Client: The target is methylated-DNA--protein-cysteine methyltransferase, with this sequence: MIQKYYYYYNSPIGILEIGTTEDELISILYVDEKRKNTEQPEILKETIKQIQEYFNGTRKEFDIKFKLKGTGFQEKVWNALTDIPYGDTVSYKYIATKIGNEKAVRAVGNTNGRNIINIVVPCHRVIGANKSLTGYGGGLDKKSWLLKHEEKFSKIK

The starting minibinder is: EESEEERERRELKERLEERFIAFVISLDELADEIIERLPPEDRERFDRRAWEFSGRLYTEFERLIQ

Predicted starting complex, target first:
Amino acid sequence: MIQKYYYYYNSPIGILEIGTTEDELISILYVDEKRKNTEQPEILKETIKQIQEYFNGTRKEFDIKFKLKGTGFQEKVWNALTDIPYGDTVSYKYIATKIGNEKAVRAVGNTNGRNIINIVVPCHRVIGANKSLTGYGGGLDKKSWLLKHEEKFSKIK
Amino acid sequence: EESEEERERRELKERLEERFIAFVISLDELADEIIERLPPEDRERFDRRAWEFSGRLYTEFERLIQ
Repeated sequence: MIQKYYYYYNSPIGILEIGTTEDELISILYVDEKRKNTEQPEILKETIKQIQEYFNGTRKEFDIKFKLKGTGFQEKVWNALTDIPYGDTVSYKYIATKIGNEKAVRAVGNTNGRNIINIVVPCHRVIGANKSLTGYGGGLDKKSWLLKHEEKFSKIK
Repeated sequence: EESEEERERRELKERLEERFIAFVISLDELADEIIERLPPEDRERFDRRAWEFSGRLYTEFERLIQ
């Protein structure tokens, strides 16, 4: 059994459950209630620090070893998200094309909304053709907040 | 550590999810073919409904295999 560790972070947009193994970040999910924090291996302490820095506007890129577990299609989508720069957005069509399946736009959108490592894997940076927030797993308010946050601090070094 | 029974169930779910995603991709292709043949004024409404339908399929599939 692989030991898992959790920390419940109060963010401006809700409670984040941050989950790791000893060596890898495995989840960042929006949850309705805090649970009791576990012990904190170094990877979890580092993740908490980097998330704090993201929300205070001083961190624009993450340096955290993470593991995305899913189907082959899901992993292609989520890995493609990691290339979207802070403060930028791309379309669902762009992601579908990048992973070699330009017709799979709605499958990409649904997979994007099922991102298991929020913020660090930047699913909030993918938008619909009409700049809609469709397909974001944390809800429209959270996605809008994150994009405004990144826009604000993208001009600040 | 994961038991043998837990591993077998996890692997089954993964196979079912792979097949489901392949099915949804086929539906995306069909939706796009339909949209290309629709009058321009109907395309956005159909596309929005296709997005809603796709989202519901994912939700129902997740409930089915829980």

Consultant: Every structure and outcome here is a computed prediction, and none is a laboratory measurement.

Client: The first step edits binder Glu1 to Arg, Glu17 to Asp, Asp28 to Asn and Tyr58 to Ser. What happens?

Consultant: Predicted affinity falls sharply, and no reliable complex emerges. Asp28, in the binder's first helix, originally forms a salt bridge with target Arg106 and hydrogen-bonds to the backbone of Arg106 and Ala107. Neutral Asn cannot make that bridge, and Ser lacks the ring that Tyr58 lays against target Asn110 and Arg114. Either could matter, so the cause is uncertain. The start remains the incumbent.

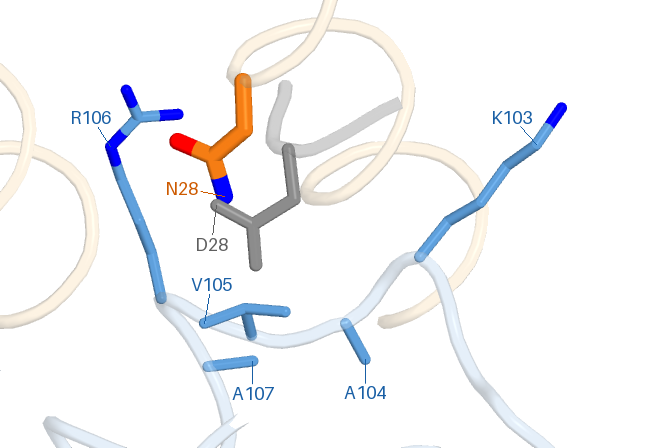
Asp28 to Asn beside target Lys103 through Ala107, with the old side chain gray, the new one orange and target residues blue. Only one of the repeated predictions is pictured each time, with dashes for its possible hydrogen bonds; a bond that most other predictions lack is treated as absent in the text.

Client: What about Ile25 to Trp with Thr59 to Tyr?

Consultant: That is a large predicted loss, with no trustworthy binding pose. Ile25 rests against target Phe73 and Ala104, while Thr59 only grazes target Arg114. Both replacements are much bulkier and may crowd the interface.

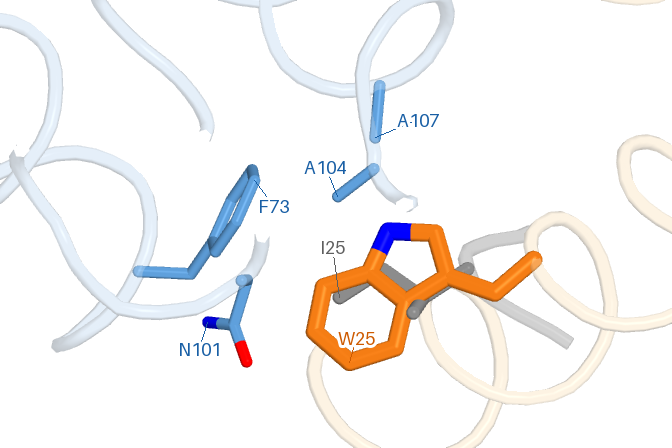
Ile25 to Trp near target Phe73, Asn101, Ala104 and Ala107.

Client: And Asp32 to Ser, Glu36 to Asp, Glu44 to Lys and Asp47 to Ser?

Consultant: The set is far inferior by the score, and its placement is unresolved. Asp32 and Asp47, one on each binder helix, both pair with target Arg106, whereas Glu36 and Glu44 have no consistent partner. Withdrawing both negative charges from that arginine is the likeliest cause.

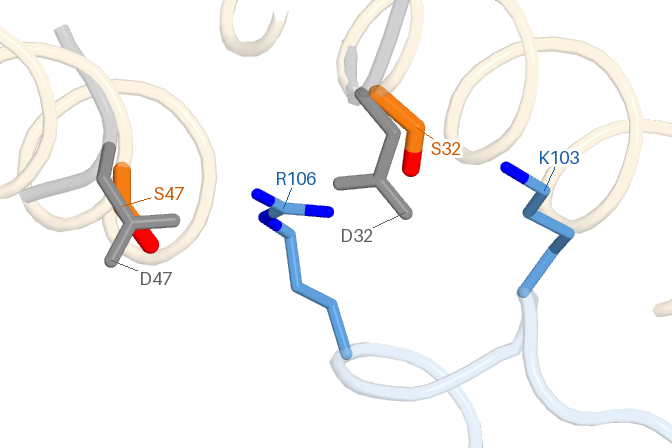
Asp47 to Ser and Asp32 to Ser, overlaid on the earlier pose, with target Lys103 and Arg106.

Client: How do Glu18 to Leu and Asp28 to Leu fare?

Consultant: They are predicted to be very harmful, leaving no dependable complex. Glu18 lies against target Thr71, but I suspect Asp28 more. Leucine resembles it in shape, yet its side chain offers neither charge nor hydrogen bonds to the target's exposed backbone.

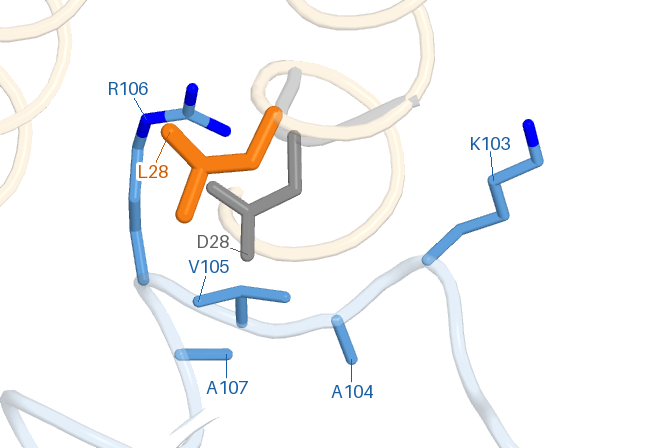
Asp28 to Leu, overlaid on the earlier pose, beside target Lys103 through Ala107.

Client: Suppose Ile25 goes to Gln and Trp51 to Lys.

Consultant: Predicted affinity drops steeply, and the binder finds no convincing position. Trp51, in the second helix, covers target Tyr92, Val105, Arg106, Gly109 and Thr134. Lysine would trade that broad ring for a positive charge near Arg106. Gln25 also puts a polar group by target Phe73, so both edits are suspect.

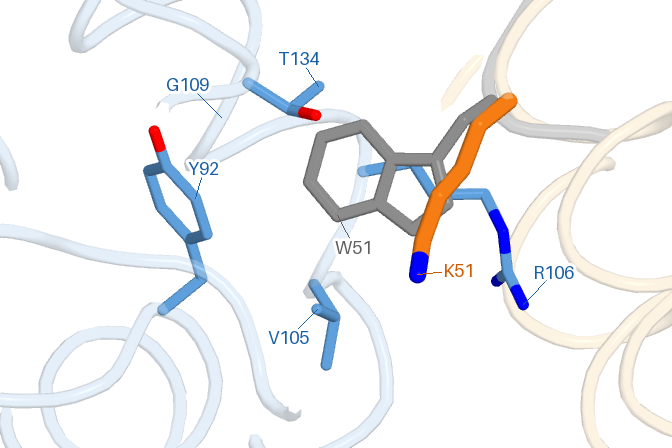
Trp51 to Lys, overlaid on the earlier pose, among target Tyr92, Val105, Arg106, Gly109 and Thr134.

Client: What comes of Glu29 to Ala, Phe53 to Leu, Ser54 to Thr and Gly55 to Glu?

Consultant: A clear predicted gain, making this the incumbent. Where Gly55 hardly reaches the target, Glu55 hydrogen-bonds to its Asn110 and forms a salt bridge with its Arg114. Thr54 leans on target Arg106 in place of serine's bond to Asn110, and binder Asp28 adds a bond to the target's Val105 backbone. Ala29 loosens contact with target Lys103, and position 53 stays off the interface. The new charge pair may help, though no edit is isolated.

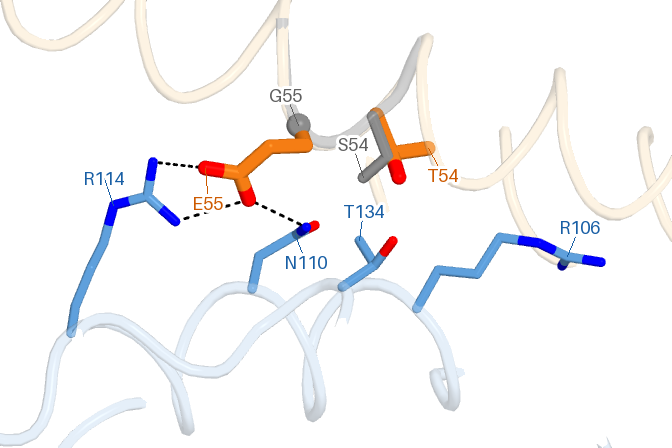
Ser54 to Thr and Gly55 to Glu with target Arg106, Asn110, Arg114 and Thr134.

Client: On that design, what do Asp28 to Asn and Trp51 to Asn do?

Consultant: They bring a heavy predicted loss and no credible pose. The charge facing target Arg106 and the ring covering target Tyr92 and Val105 vanish together, and either might explain it.

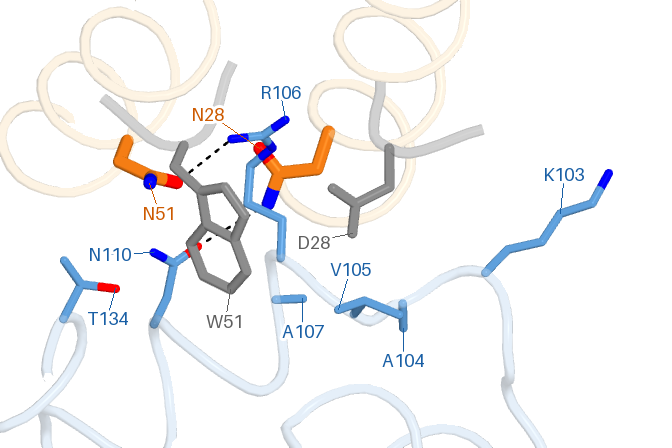
Asp28 to Asn and Trp51 to Asn near target Lys103 through Ala107, Asn110 and Thr134.

Client: How about Asp32 to Glu and Tyr58 to His?

Consultant: The pair is predicted to be harmless, and the incumbent stays. Glu32 preserves the bridge to target Arg106. His58 still meets target Arg114 but gives up tyrosine's contact with Asn110 and its hydrogen bond to Gln74. Binder Glu33 gains a bridge to target Lys103, which may compensate.

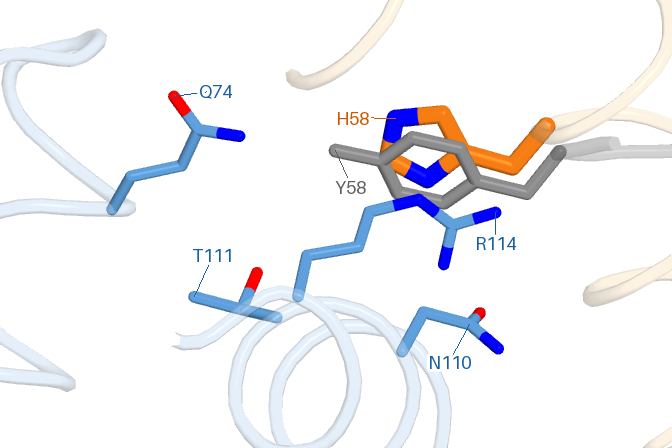
Tyr58 to His with target Gln74, Asn110, Thr111 and Arg114.

Client: And Asp32 to Ser with Thr54 to Ser?

Consultant: Predicted affinity is essentially unchanged, so neither is kept. Ser32 loses the bridge to target Arg106, and binder Thr59 loses a bond to target Arg114, while Ser54 swaps contact with Arg106 for a bond to target Asn110. The charge at 32 looks dispensable here, which points toward Asp47 in the earlier loss of both aspartates.

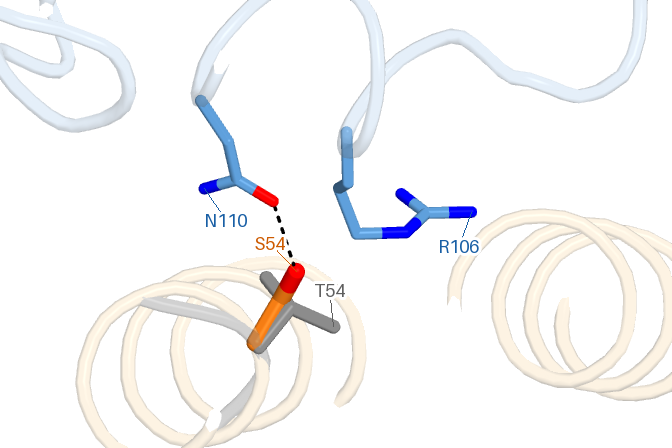
Thr54 to Ser with target Arg106 and Asn110.

Client: Take Asp28 to Gly, Trp51 to Phe, Glu55 to Arg and Glu62 to Ser.

Consultant: That combination is greatly inferior by the score, with no settled complex. It removes an acid facing target Arg106 and both acids paired with target Arg114, puts a positive charge near the latter, and shrinks the ring at 51. With so much altered, I cannot judge phenylalanine itself.

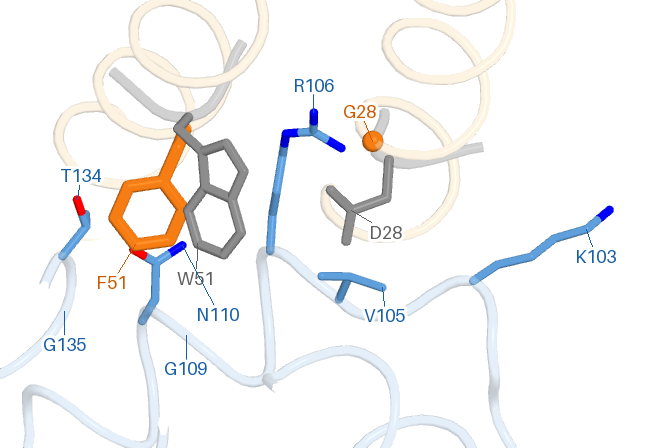
Trp51 to Phe and Asp28 to Gly near target Lys103, Val105, Arg106, Gly109 and Thr134.

Client: What of Trp51 to Asn and Thr59 to Asp?

Consultant: Predicted affinity plunges, and the pose is again unreliable, although Asp28 is intact. Thr59 hydrogen-bonds to target Arg114 in the incumbent, but that bond was just lost at little apparent cost. Replacing tryptophan's wide surface with a small polar group seems the likelier problem.

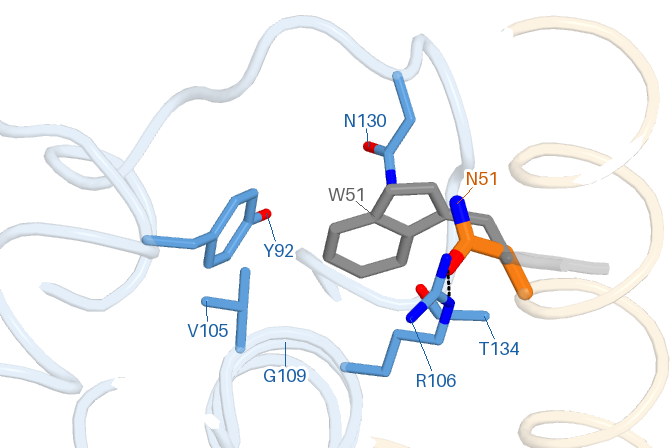
Trp51 to Asn among target Tyr92, Val105, Arg106, Gly109, Asn130 and Thr134.

Client: Consider Glu44 to Val and Tyr58 to Val.

Consultant: They are level with the incumbent by the score and are not retained. Position 44 loses only a faint touch on target Asn130. Val58 keeps contact with target Asn110 and Arg114 without bonding to Gln74, and binder Asp28 loses its bond to the target's Val105 backbone. Position 58 apparently needs no aromatic ring.

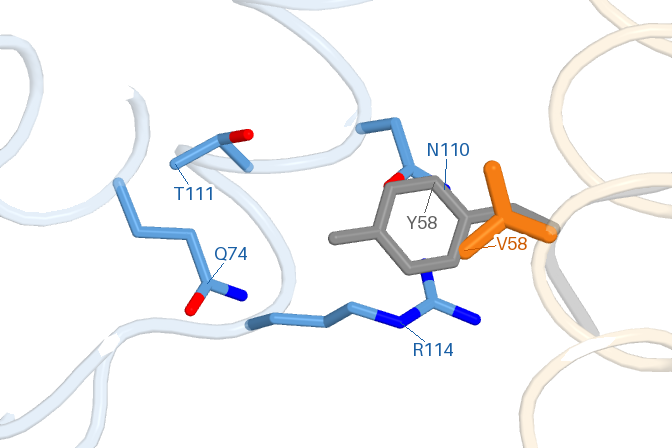
Tyr58 to Val with target Gln74, Asn110, Thr111 and Arg114.

Client: What happens with Ile21 to Gln and Ile25 to Val?

Consultant: Predicted affinity rises clearly, and both enter the incumbent. Gln21 keeps isoleucine's contact with target Phe73 while reaching and hydrogen-bonding to Thr71. The smaller Val25 still meets target Phe73 and Ala104. Some contacts lapse, including binder Val24 with target Ala107 and binder Trp51 with target Thr134. Glutamine may suit this partly polar patch, but the credit belongs to the pair.

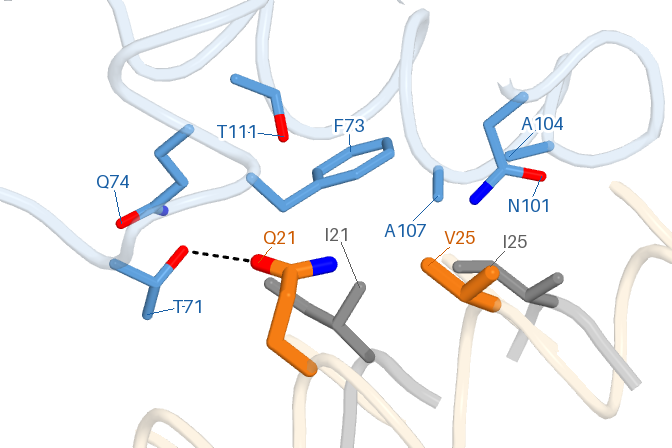
Ile25 to Val and Ile21 to Gln near target Thr71, Phe73, Gln74 and Ala104.

Client: And Ala31 to Leu with Asp32 to Thr?

Consultant: These are predicted to be plainly helpful, giving a new incumbent. Thr32 exchanges the salt bridge to target Arg106 for a hydrogen bond, and also nestles against target Lys103 and bonds to its backbone. Binder Val25 and Ala29 lose contact with target Ala104 and Lys103, respectively. Leu31, like alanine, only brushes Arg106, so contacts would not explain any benefit from it.

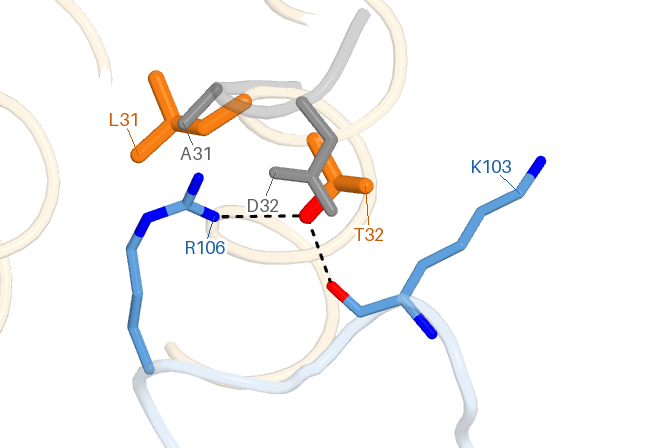
Asp32 to Thr and Ala31 to Leu with target Lys103 and Arg106.

Client: How do Glu18 to Arg, Gln21 to Asp, Val25 to Ala and Asp28 to Ser compare?

Consultant: They make a large predicted loss, though a pose survives. Ser28 keeps the bonds to the target's backbone at Val105 through Ala107 but loses the Arg106 bridge. Arg18 drops a bond to the target's Gly72 backbone. Asp21 bonds to target Thr71 but leaves Phe73, which Ala25 still touches. A new bridge from binder Glu36 to target Lys103 does not rescue it. This fits a need for charge at 28, without proving it.

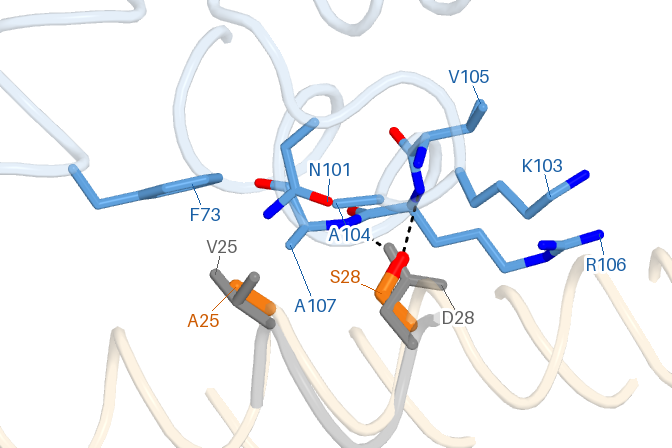
Asp28 to Ser and Val25 to Ala near target Phe73, Asn101 and Lys103 through Ala107.

Client: What about Glu6 to Lys and Glu33 to Asp?

Consultant: There is no real predicted gain or loss, so the incumbent holds. Position 6 has no stable target contact either way, and the shorter Asp33 maintains the bridge to target Lys103.

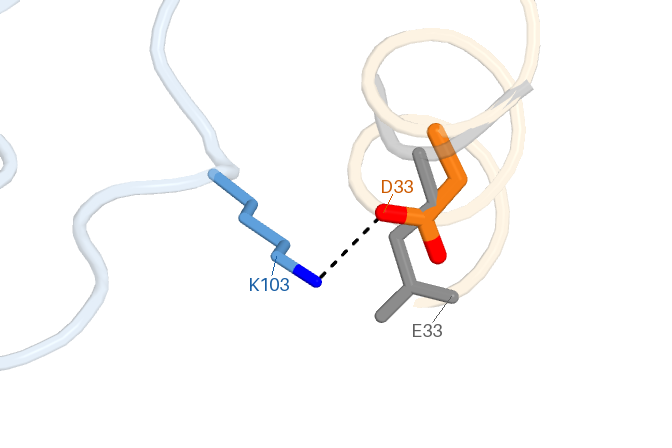
Glu33 to Asp with target Lys103.

Client: And Glu33 to Arg with Tyr58 to Trp?

Consultant: Predicted affinity hardly moves, and neither edit is adopted. Arg33 touches target Lys103 without a salt bridge, but binder Glu36 supplies one, perhaps masking the cost. Trp58 meets target Asn110 and Arg114 as tyrosine does, while binder Thr54 loses a bond to Asn110.

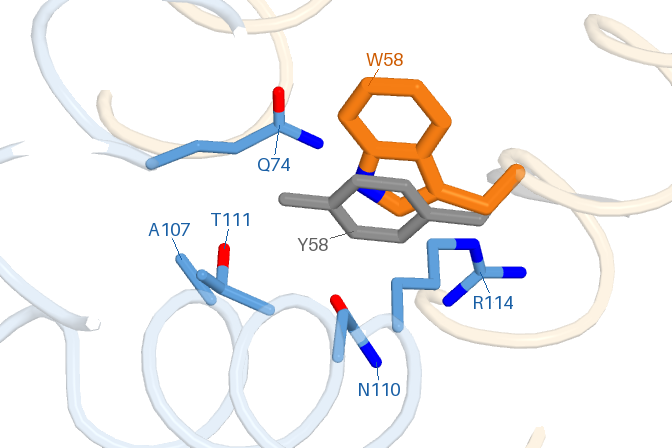
Tyr58 to Trp with target Gln74, Ala107, Asn110, Thr111 and Arg114.

Client: What do Glu1 to Ala and Asp47 to Phe do?

Consultant: They are predicted to be clearly harmful. Position 1 only skims target Met1 before and after, so 47 probably matters more. Phenylalanine contacts target Val105, Arg106 and Leu133, but the salt bridge to Arg106 goes, as does binder Ala50's contact with it. The added nonpolar contact seems a poor substitute for charge.

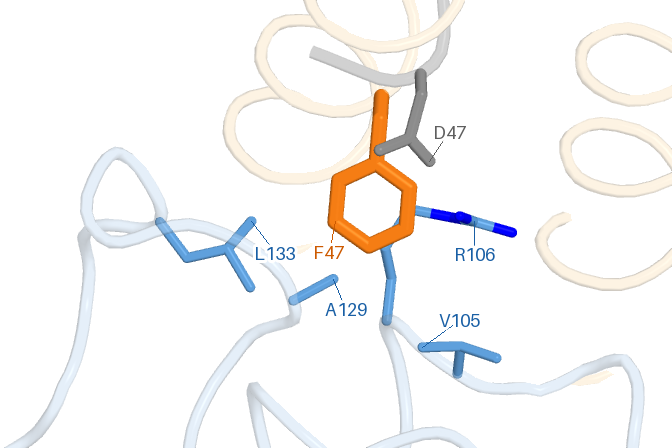
Asp47 to Phe with target Val105, Arg106, Ala129 and Leu133.

Client: Which design is best overall?

Consultant: The incumbent carrying Ile21 to Gln, Ile25 to Val, Glu29 to Ala, Ala31 to Leu, Asp32 to Thr, Phe53 to Leu, Ser54 to Thr and Gly55 to Glu. It is far superior to the start by the score, with a confidently predicted interface: EESEEERERRELKERLEERFQAFVVSLDALLTEIIERLPPEDRERFDRRAWELTERLYTEFERLIQ

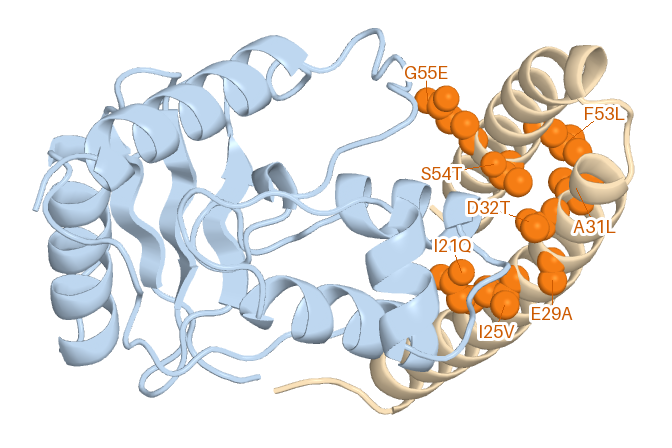
The whole final complex, target pale blue and binder pale orange, with side chains that differ from the start as orange spheres.

Client: So what does this target want from a binder?

Consultant: The predictions favor surrounding target Arg106 with binder Asp28 and Asp47, with Trp51 covering the adjoining Tyr92, Val105 and Gly109. Every step altering one of those three binder residues is a predicted loss, though none changes it alone. Thr32 and Thr54 add hydrogen bonds nearby.

Toward target Thr71 and Phe73, they favor Gln21 and a modest nonpolar side chain at 25, with Glu18 bonding to the Gly72 backbone. Target Arg114 pairs with binder Glu62. Glu55 arrives in a predicted gain, but its bridge is not among the final contacts. Position 58 accepts Tyr, His, Val or Trp, and position 33 tolerates either charge.

The predictions argue against neutralizing 28 or 47, replacing Trp51 with a polar residue and, more tentatively, adding great bulk at 25 or removing the acids facing target Arg114.